# Antibody swaps against a Legionella anti-sigma-B factor antagonist

The target is a putative anti-sigma-B factor antagonist from Legionella.

Target sequence: MKINAFKPSSEMTFSTVQVDRERLVKYVRETTGDVIKLDLSEVTHCDSAGLALLIEAKRLSTQRSKVCQVEDMPKAVHALAEFCGVDGILNKNEINPM

Starting antibody Fv, with heavy (HC) and light (LC) chains each numbered sequentially: VH: EVKLVESGEGLVKPGGSLKLSCAASGFTINRNLMSWVRQTPEKRLDWVAYIEPAGGYTYYADTVKGRFTISRDNARNTLYLQMSSLKSEDTAMYYCTRVEEPPEGPFMGVWGTGTTVTVSS VL: DIVMTQSQKFMSTSVGDRVSVTCKASQNIDSYLAWYQQKSGQSPKVVIYSASNRASGVPDRFTGSGSGTDFTLTISNVQSEDLAEYFCHQTDDGKTTFGGGTKLEIK

Co-folded model of the target and the binder:
């Protein structure tokens, strides 16, 4: 039995974001349910480029009328989201479409 | 040598506009969160705005939101601050900064030389 | 907004002394605190980030400590080139804020 959640690279940074974005687009396209799950449990470092990937995941999900849920966000990622002023976007399930 | 050099200083009247530029050298800004910080004549440091590496998201201090626009041109290695509806309280030395983002938390690791904006009637 | 308070505006010291600059946050900011040094006529320069990490090139006589709401920058064996104003800076919140500064004078 397969649990279908997207796990980004453990370092969500400028150096990894392009490869992770390609993986994310594929996951969103191939997911048939109404929920896109982002599992951040293995993330050890995030910068603002990595944070932008999470925001893009929210946008891509909304474009497909799906709810994007961020799970197991590390404290450091949450702190960076607050520092960058995007914590509201990452912490809310948005009503589609925008 | 990593450097940030601001330009566009000016004396403007209240309600006026001014655009600041920040030229980066010794590194490419496309990887970095960039910011503007200003220092008032009283030496108080006030953060102004952030812009993420790709330019997709920006964040502003309440005192400038709706009046200032931060932007970047990564191909030209340059950060901008478009200021409009200027007020006397906007009088300050304006610095651009490169924000470092180590796992331990962010900080402003590189500061420019500063450019002066004076708003007076 | 998170208010950062540096209660002493001015401090006088002598070369070789040990001084401590304090900074208090109005709410818990964990260790998301940096210290900047600004010499007269110059831009600020980071000396400490994440409460206790020295920035590259900063002498080991500069030490940062604290977490939560109470933070200290300690300068041991003060040198004449340490004459500057010192600002704390919280990076916990996106509306990031600075302390009012503490001017260190050396006699």
């Amino acid at each position: 039995m397969k649990i279908n959640a997207f796990k980004p690279s453990s370092e969500m940074t400028f150096s990894t974001v392009q490869v992770d974005r390609e993986r994310l687009v594929k996951y969103v396209r191939e997911t048939t349910g109404d929920v896109i799950k982002l599992d951040l449990s293995e993330v050890t470092h995030c910068d603002s480029a990595g944070l932008a990937l999470l925001i893009e995941a929210k946008r891509l999900s909304t474009q497909r009328s799906k709810v994007c849920q961020v799970e197991d966000m590390p404290k450091a990622v949450h702190a960076l989201a607050e520092f960058c002023g995007v914590d509201g976007i990452l912490n809310k399930n948005e009503i589609n479409p925008m | 040598e990593v450097k940030l050099v601001e330009s566009g200083e000016g004396l403007v009247k209240p309600g006026g506009s001014l655009k600041l530029s920040c030229a980066a050298s010794g590194f490419t800004i496309n990887r970095n969160l960039m910011s503007w910080v200003r220092q008032t004549p009283e030496k108080r440091l006030d953060w102004v705005a952030y812009i993420e590496p790709a330019g997709g998201y920006t964040y502003y201090a309440d005192t400038v939101k709706g009046r200032f626009t931060i932007s970047r041109d990564n191909a030209r290695n340059t950060l901008y601050l478009q200021m409009s509806s200027l007020k006397s309280e906007d009088t300050a030395m304006y610095y651009c900064t490169r924000v470092e983002e180590p796992p331990e938390g962010p900080f402003m690791g590189v500061w420019g030389t500063g450019t002066t904006v004076t708003v007076s009637s | 907004d998170i208010v950062m308070t540096q209660s002493q505006k001015f401090m006088s010291t002598s070369v070789g002394d040990r001084v401590s600059v304090t900074c208090k946050a109005s709410q818990n900011i964990d260790s998301y605190l940096a210290w900047y040094q600004q010499k007269s006529g110059q831009s600020p320069k980071v000396v400490i980030y994440s409460a206790s990490n020295r920035a590259s090139g900063v002498p080991d006589r500069f030490t940062g400590s604290g977490s939560g709401t109470d933070f200290t920058l300690t300068i041991s064996n003060v040198q004449s080139e340490d004459l500057a104003e010192y600002f704390c800076h919280q990076t916990d919140d996106g509306k990031t804020t600075f302390g009012g500064g503490t001017k260190l004078e050396i006699k």

All structures and binding outcomes here are computer predictions, not measurements.

## Step 1: HC R31N

Is HC R31N positive, negative or null for affinity?

Result: Negative, the prediction says. In CDR-H1, R31 rests against F14 in a target loop. With the shorter, neutral asparagine, the antibody has no reliable placement on the target. Its polar amide may suit that aromatic neighbor poorly. The starting design stays.

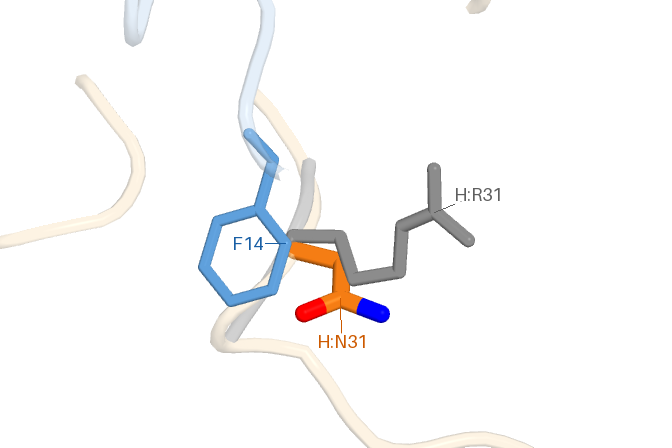
HC R31N beside target F14, with the old side chain gray, the new one orange and target residues blue. In every panel, a dashed line is a polar contact in that particular model; the text counts only contacts that most of the models share.

## Step 2: HC Y50F

Can I order HC Y50F without losing binding?

Result: Yes, predicted binding holds about steady. Either ring at this CDR-H2 position lies against target F83, so the tyrosine hydroxyl seems dispensable. Elsewhere, HC E101 comes near the similarly negative target D47. The swap is not kept.

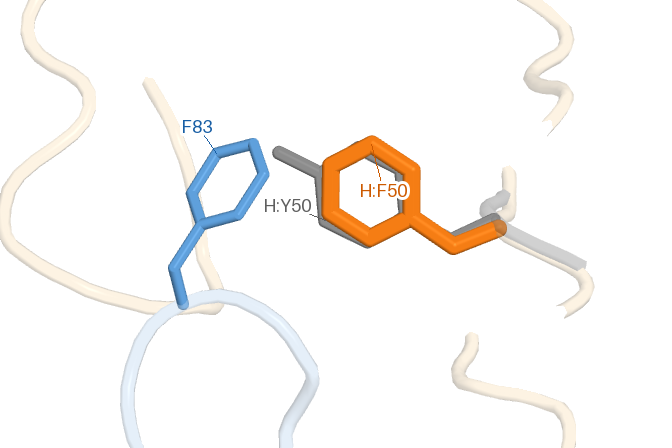
HC Y50F with target F83.

## Step 3: LC D93G

Should LC D93G go into affinity maturation?

Result: Yes; it is predicted to boost binding. Both residues only graze target E82 and F83, and the contact changes lie elsewhere. LC T96 now meets target F83 and HC Y57 reaches target L51, although HC E101 approaches the like charge of target D47. Glycine's flexibility may let CDR-L3 settle more snugly. This becomes the best design so far.

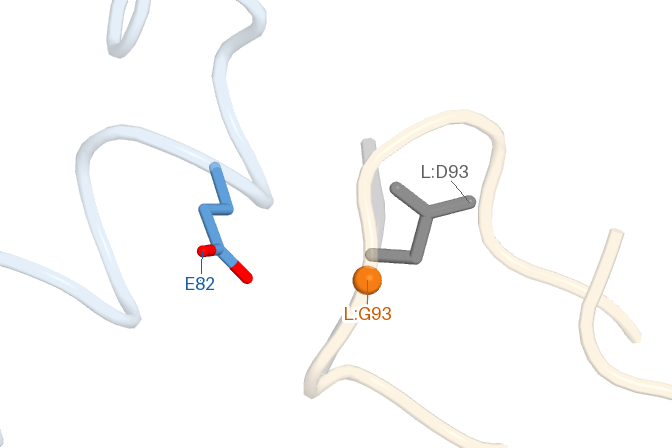
LC D93G with target E82.

## Step 4: HC R31S

Is HC R31S positive, negative or null for affinity?

Result: Positive, as modelled. Serine keeps the contact that arginine makes with target F14, so a long, charged side chain appears unnecessary. Small size may help, but the contacts do not explain the gain or why asparagine fares so differently. The swap joins LC D93G in the best design so far.

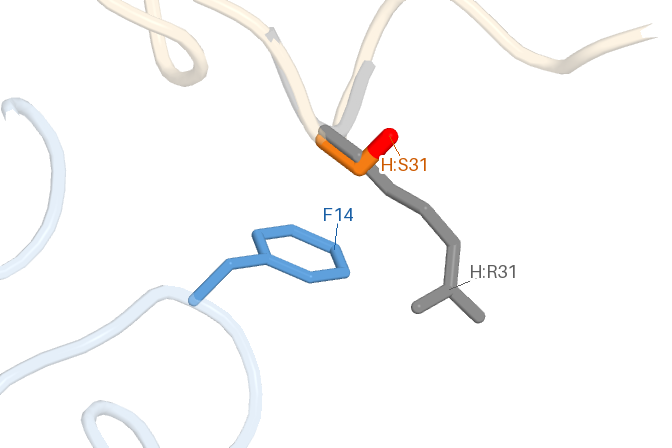
HC R31S with target F14.

## Step 5: LC G94K

Can I order LC G94K without losing binding?

Result: No, predicted binding drops sharply. G94 in CDR-L3 forms a backbone-to-backbone hydrogen bond with target E82. Lysine might seem a good partner for that acid, yet the variant yields no trustworthy complex. Such a close backbone approach probably leaves little room for a side chain. G94 stays.

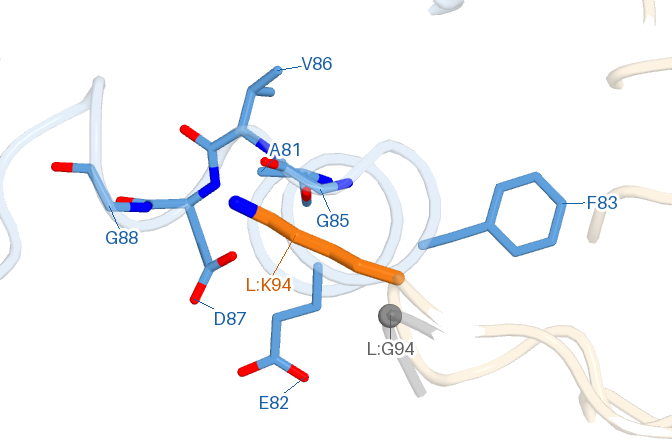
LC G94K laid onto the earlier design's pose, with target A81, E82, F83 and G85 through G88.

## Step 6: HC Y57Q

Should HC Y57Q go into affinity maturation?

Result: No; it is predicted to undermine binding severely. Y57 in CDR-H2 hydrogen-bonds to the backbone of target S48 and covers a largely hydrophobic helical patch of target L51, A52, I55, C84 and V86. With glutamine, the binding arrangement becomes uncertain. An amide can make hydrogen bonds but probably cannot replace the ring's broad nonpolar face. Y57 stays.

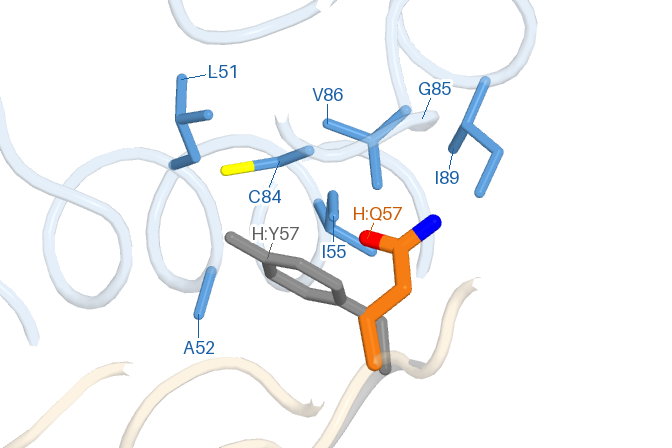
HC Y57Q laid onto the earlier design's pose, with target L51, A52, I55, C84, G85, V86 and I89.

## Step 7: LC D92R

Is LC D92R positive, negative or null for affinity?

Result: Strongly positive in the prediction. D92 in CDR-L3 only skims target A79, E82 and F83. Arginine leans on A79 and forms a salt bridge with E82. Its reach and positive charge likely suit this acidic stretch of helix much better than a short, negative side chain. The best design so far now includes this swap.

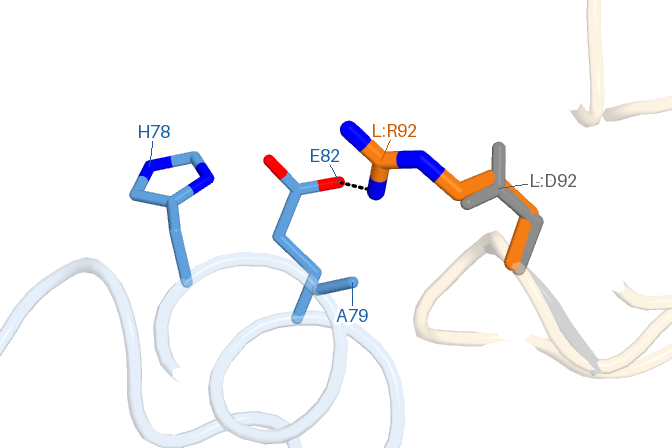
LC D92R with target H78, A79 and E82.

## Step 8: HC Y57S

Can I order HC Y57S without losing binding?

Result: No, a large loss is expected. Serine retains a hydroxyl but is probably too short both to reach the backbone of target S48 and to cover the patch around target L51 and I55. As with glutamine, no dependable pose emerges, which suggests that the ring matters. Y57 stays.

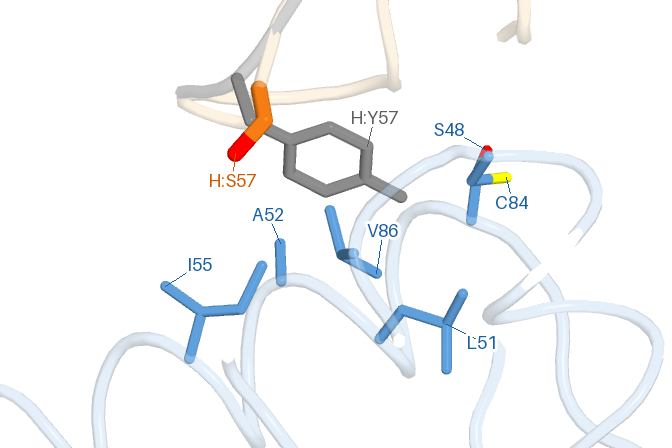
HC Y57S laid onto the earlier design's pose, with target S48, L51, A52, I55, C84 and V86.

## Step 9: LC R92V

Should LC R92V go into affinity maturation?

Result: No; modelled binding is far weaker. Valine gives up the salt bridge to target E82 and only brushes target A79, E82 and F83. Simply avoiding a negative charge here seems insufficient to match arginine, which supplies both length and an opposite charge. R92 stays.

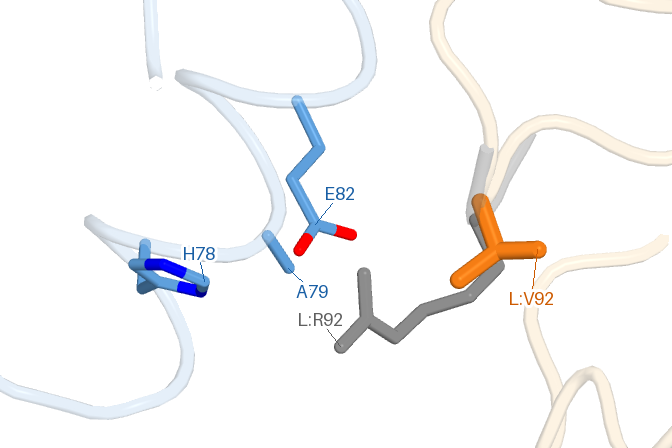
LC R92V with target H78, A79 and E82.

## Step 10: LC G93D

Is LC G93D positive, negative or null for affinity?

Result: Negative, by prediction. The restored aspartate, like glycine, hardly meets target E82 or F83, but LC T96 loses its contact with F83. This mirrors step 3 and suggests that position 93 acts through the shape of the loop. G93 stays.

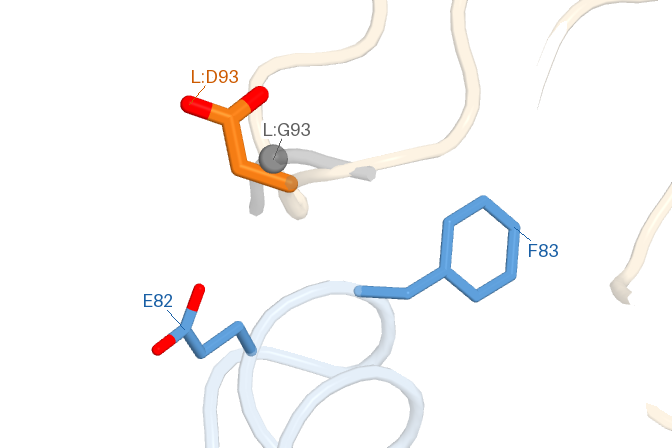
LC G93D with target E82 and F83.

## Step 11: LC G93S

Can I order LC G93S without losing binding?

Result: No, computed binding falls. Serine also stays at the fringe of target E82 and F83, and LC T96 again lets go of F83. Because serine is neutral, aspartate's charge is unlikely to be the whole problem. The loop seems to prefer no side chain here, and G93 stays.

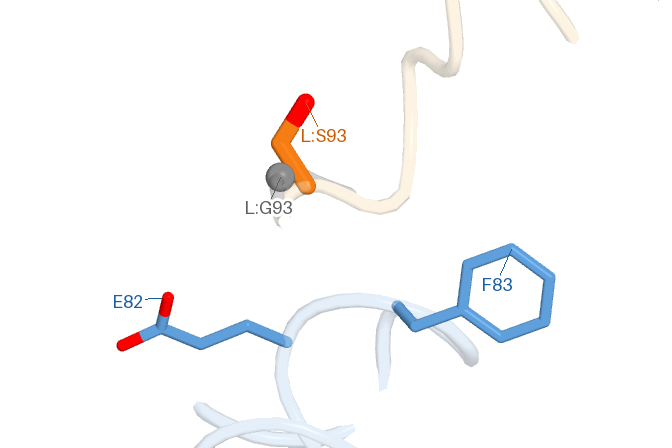
LC G93S with target E82 and F83.

## Step 12: LC G94Y

Should LC G94Y go into affinity maturation?

Result: No; it is expected to weaken binding greatly. Tyrosine adds bulk where glycine's backbone bonds to that of target E82, and the antibody can no longer be placed with confidence. Lysine and tyrosine differ chemically yet fare alike, pointing to crowding or a backbone shape that needs glycine. G94 stays.

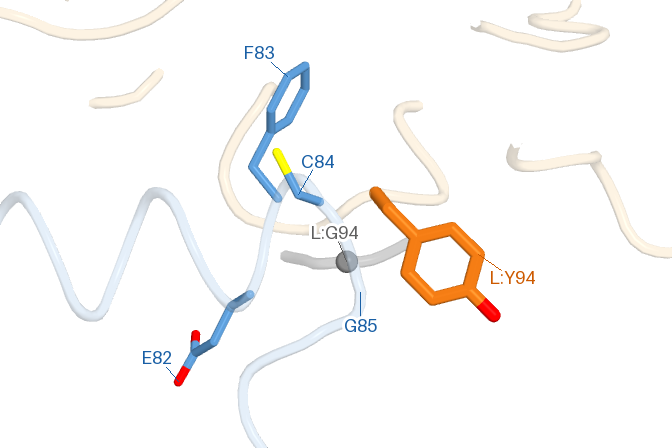
LC G94Y with target E82, F83, C84 and G85.

## Step 13: HC P53S

Is HC P53S positive, negative or null for affinity?

Result: Null, most likely, as predicted binding is about the same. P53 in CDR-H2 sits against target S48, whereas serine only grazes target F14 and A49. Its neighbors may compensate: HC E52 gains contact with target S48 and A49, and HC Y57 settles against S48. The swap is not kept.

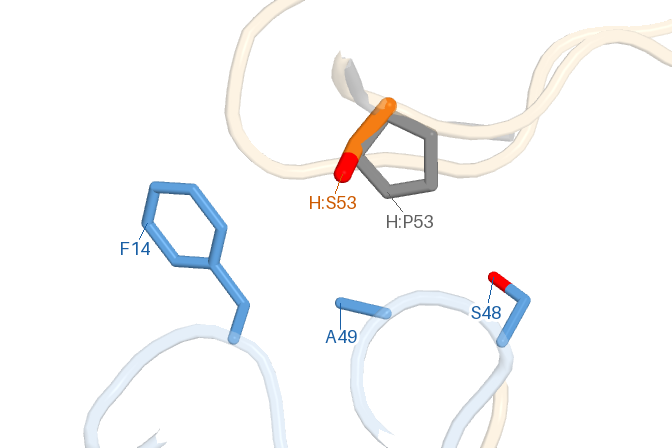
HC P53S with target F14, S48 and A49.

## Step 14: HC L33V

Can I order HC L33V without losing binding?

Result: No, modelled binding drops steeply. L33 in CDR-H1 spans target S48 and F83, while the shorter valine loses F83 and scarcely reaches S48. HC P53 also parts from target S48, HC Y57 from target L51, and LC T96 from target F83. Both side chains are hydrophobic, so leucine's length and shape probably support the surrounding fit. L33 stays.

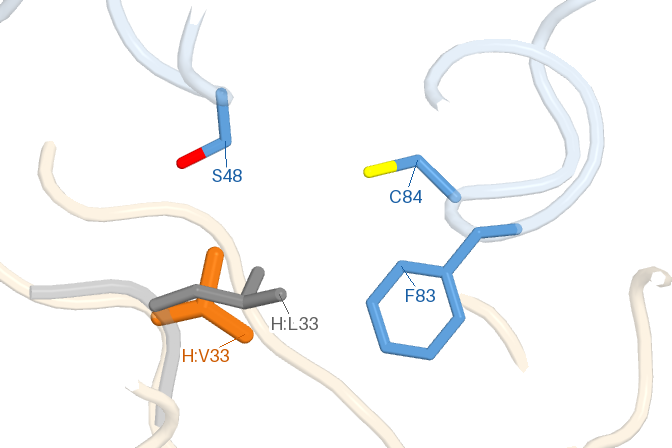
HC L33V with target S48, F83 and C84.

## Step 15: LC R92P

Should LC R92P go into affinity maturation?

Result: No; predicted binding suffers heavily. Proline loses the contact with target A79 and the salt bridge to target E82, which it now only skims. A salt bridge between LC D30 and target K75 appears but does not make up the loss. Like valine, proline lacks arginine's reach and charge, and it may also stiffen the loop. R92 stays.

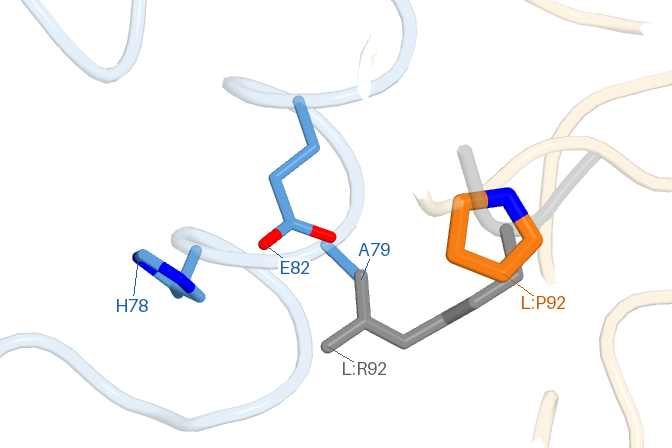
LC R92P with target H78, A79 and E82.

## Step 16: HC P103V

Is HC P103V positive, negative or null for affinity?

Result: Null, according to the prediction. At this CDR-H3 position, proline and valine both rest on H45 in a target loop. The contact apparently does not depend on proline's rigid ring. The swap is not kept.

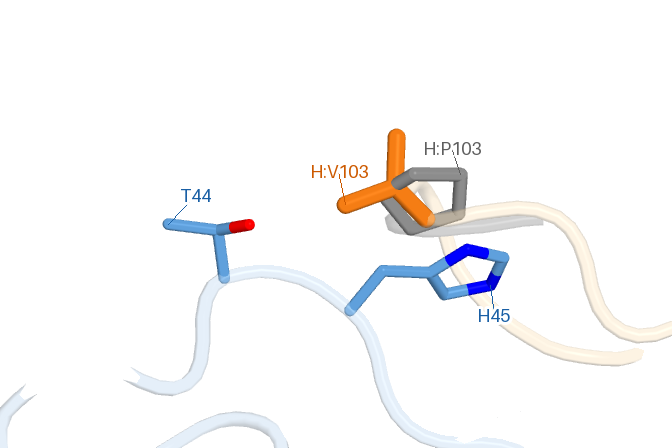
HC P103V with target T44 and H45.

## Step 17: HC P103R

Can I order HC P103R without losing binding?

Result: Yes, binding is expected to stay about level. Arginine keeps the contact with target H45, adds a salt bridge to target E11, and hydrogen-bonds to the side chain and backbone of target T44. These bring no clear gain, perhaps because shedding water and ordering a long side chain offset them. P103 stays.

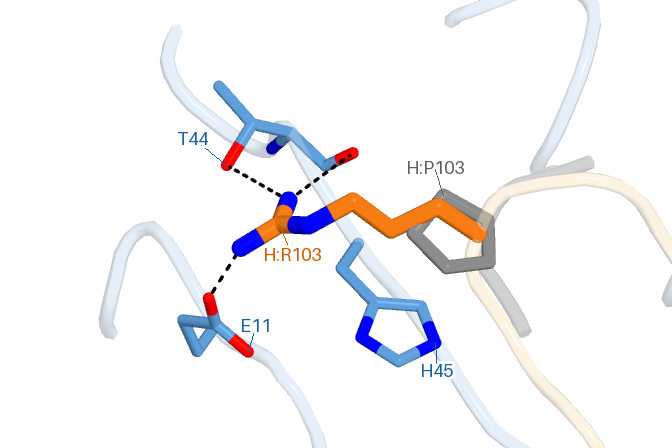
HC P103R with target E11, T44 and H45.

## The final design

The best design overall carries HC R31S, LC D92R and LC D93G. Its interface is modelled with confidence, and it is predicted to bind far better than the starting antibody.

Final sequence: VH: EVKLVESGEGLVKPGGSLKLSCAASGFTINSNLMSWVRQTPEKRLDWVAYIEPAGGYTYYADTVKGRFTISRDNARNTLYLQMSSLKSEDTAMYYCTRVEEPPEGPFMGVWGTGTTVTVSS VL: DIVMTQSQKFMSTSVGDRVSVTCKASQNIDSYLAWYQQKSGQSPKVVIYSASNRASGVPDRFTGSGSGTDFTLTISNVQSEDLAEYFCHQTRGGKTTFGGGTKLEIK

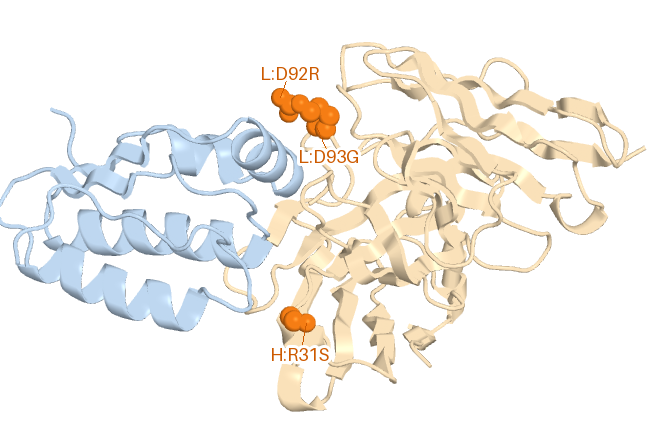
The whole final complex, with the target pale blue, the antibody pale orange and side chains that differ from the start as orange spheres.

## What this target wants

The predictions favor nonpolar cover around target F83, which is surrounded by HC L33, Y50, V99 and P106 and LC T91 and T96. Leucine's reach matters at HC 33, while tyrosine or phenylalanine serves at HC 50. The patch around target L51 and I55 favors tyrosine at HC 57, offering both a broad ring and a hydrogen bond to the backbone of target S48. HC E101 also hydrogen-bonds to target H45 and S48, but its importance is untested.

Near target E82, the predictions favor a long, positive arginine at LC 92, followed by glycines at LC 93 and 94, apparently for loop fit and close backbone approach. Beside target F14, serine is the preferred residue tried at HC 31. HC 53 and 103 tolerate the swaps tried, without clear benefit.

The predictions argue against adding side chains at LC 93 or 94, placing short acidic or nonpolar residues at LC 92, shortening HC L33, trading HC Y57 for a smaller polar residue, or putting asparagine at HC 31.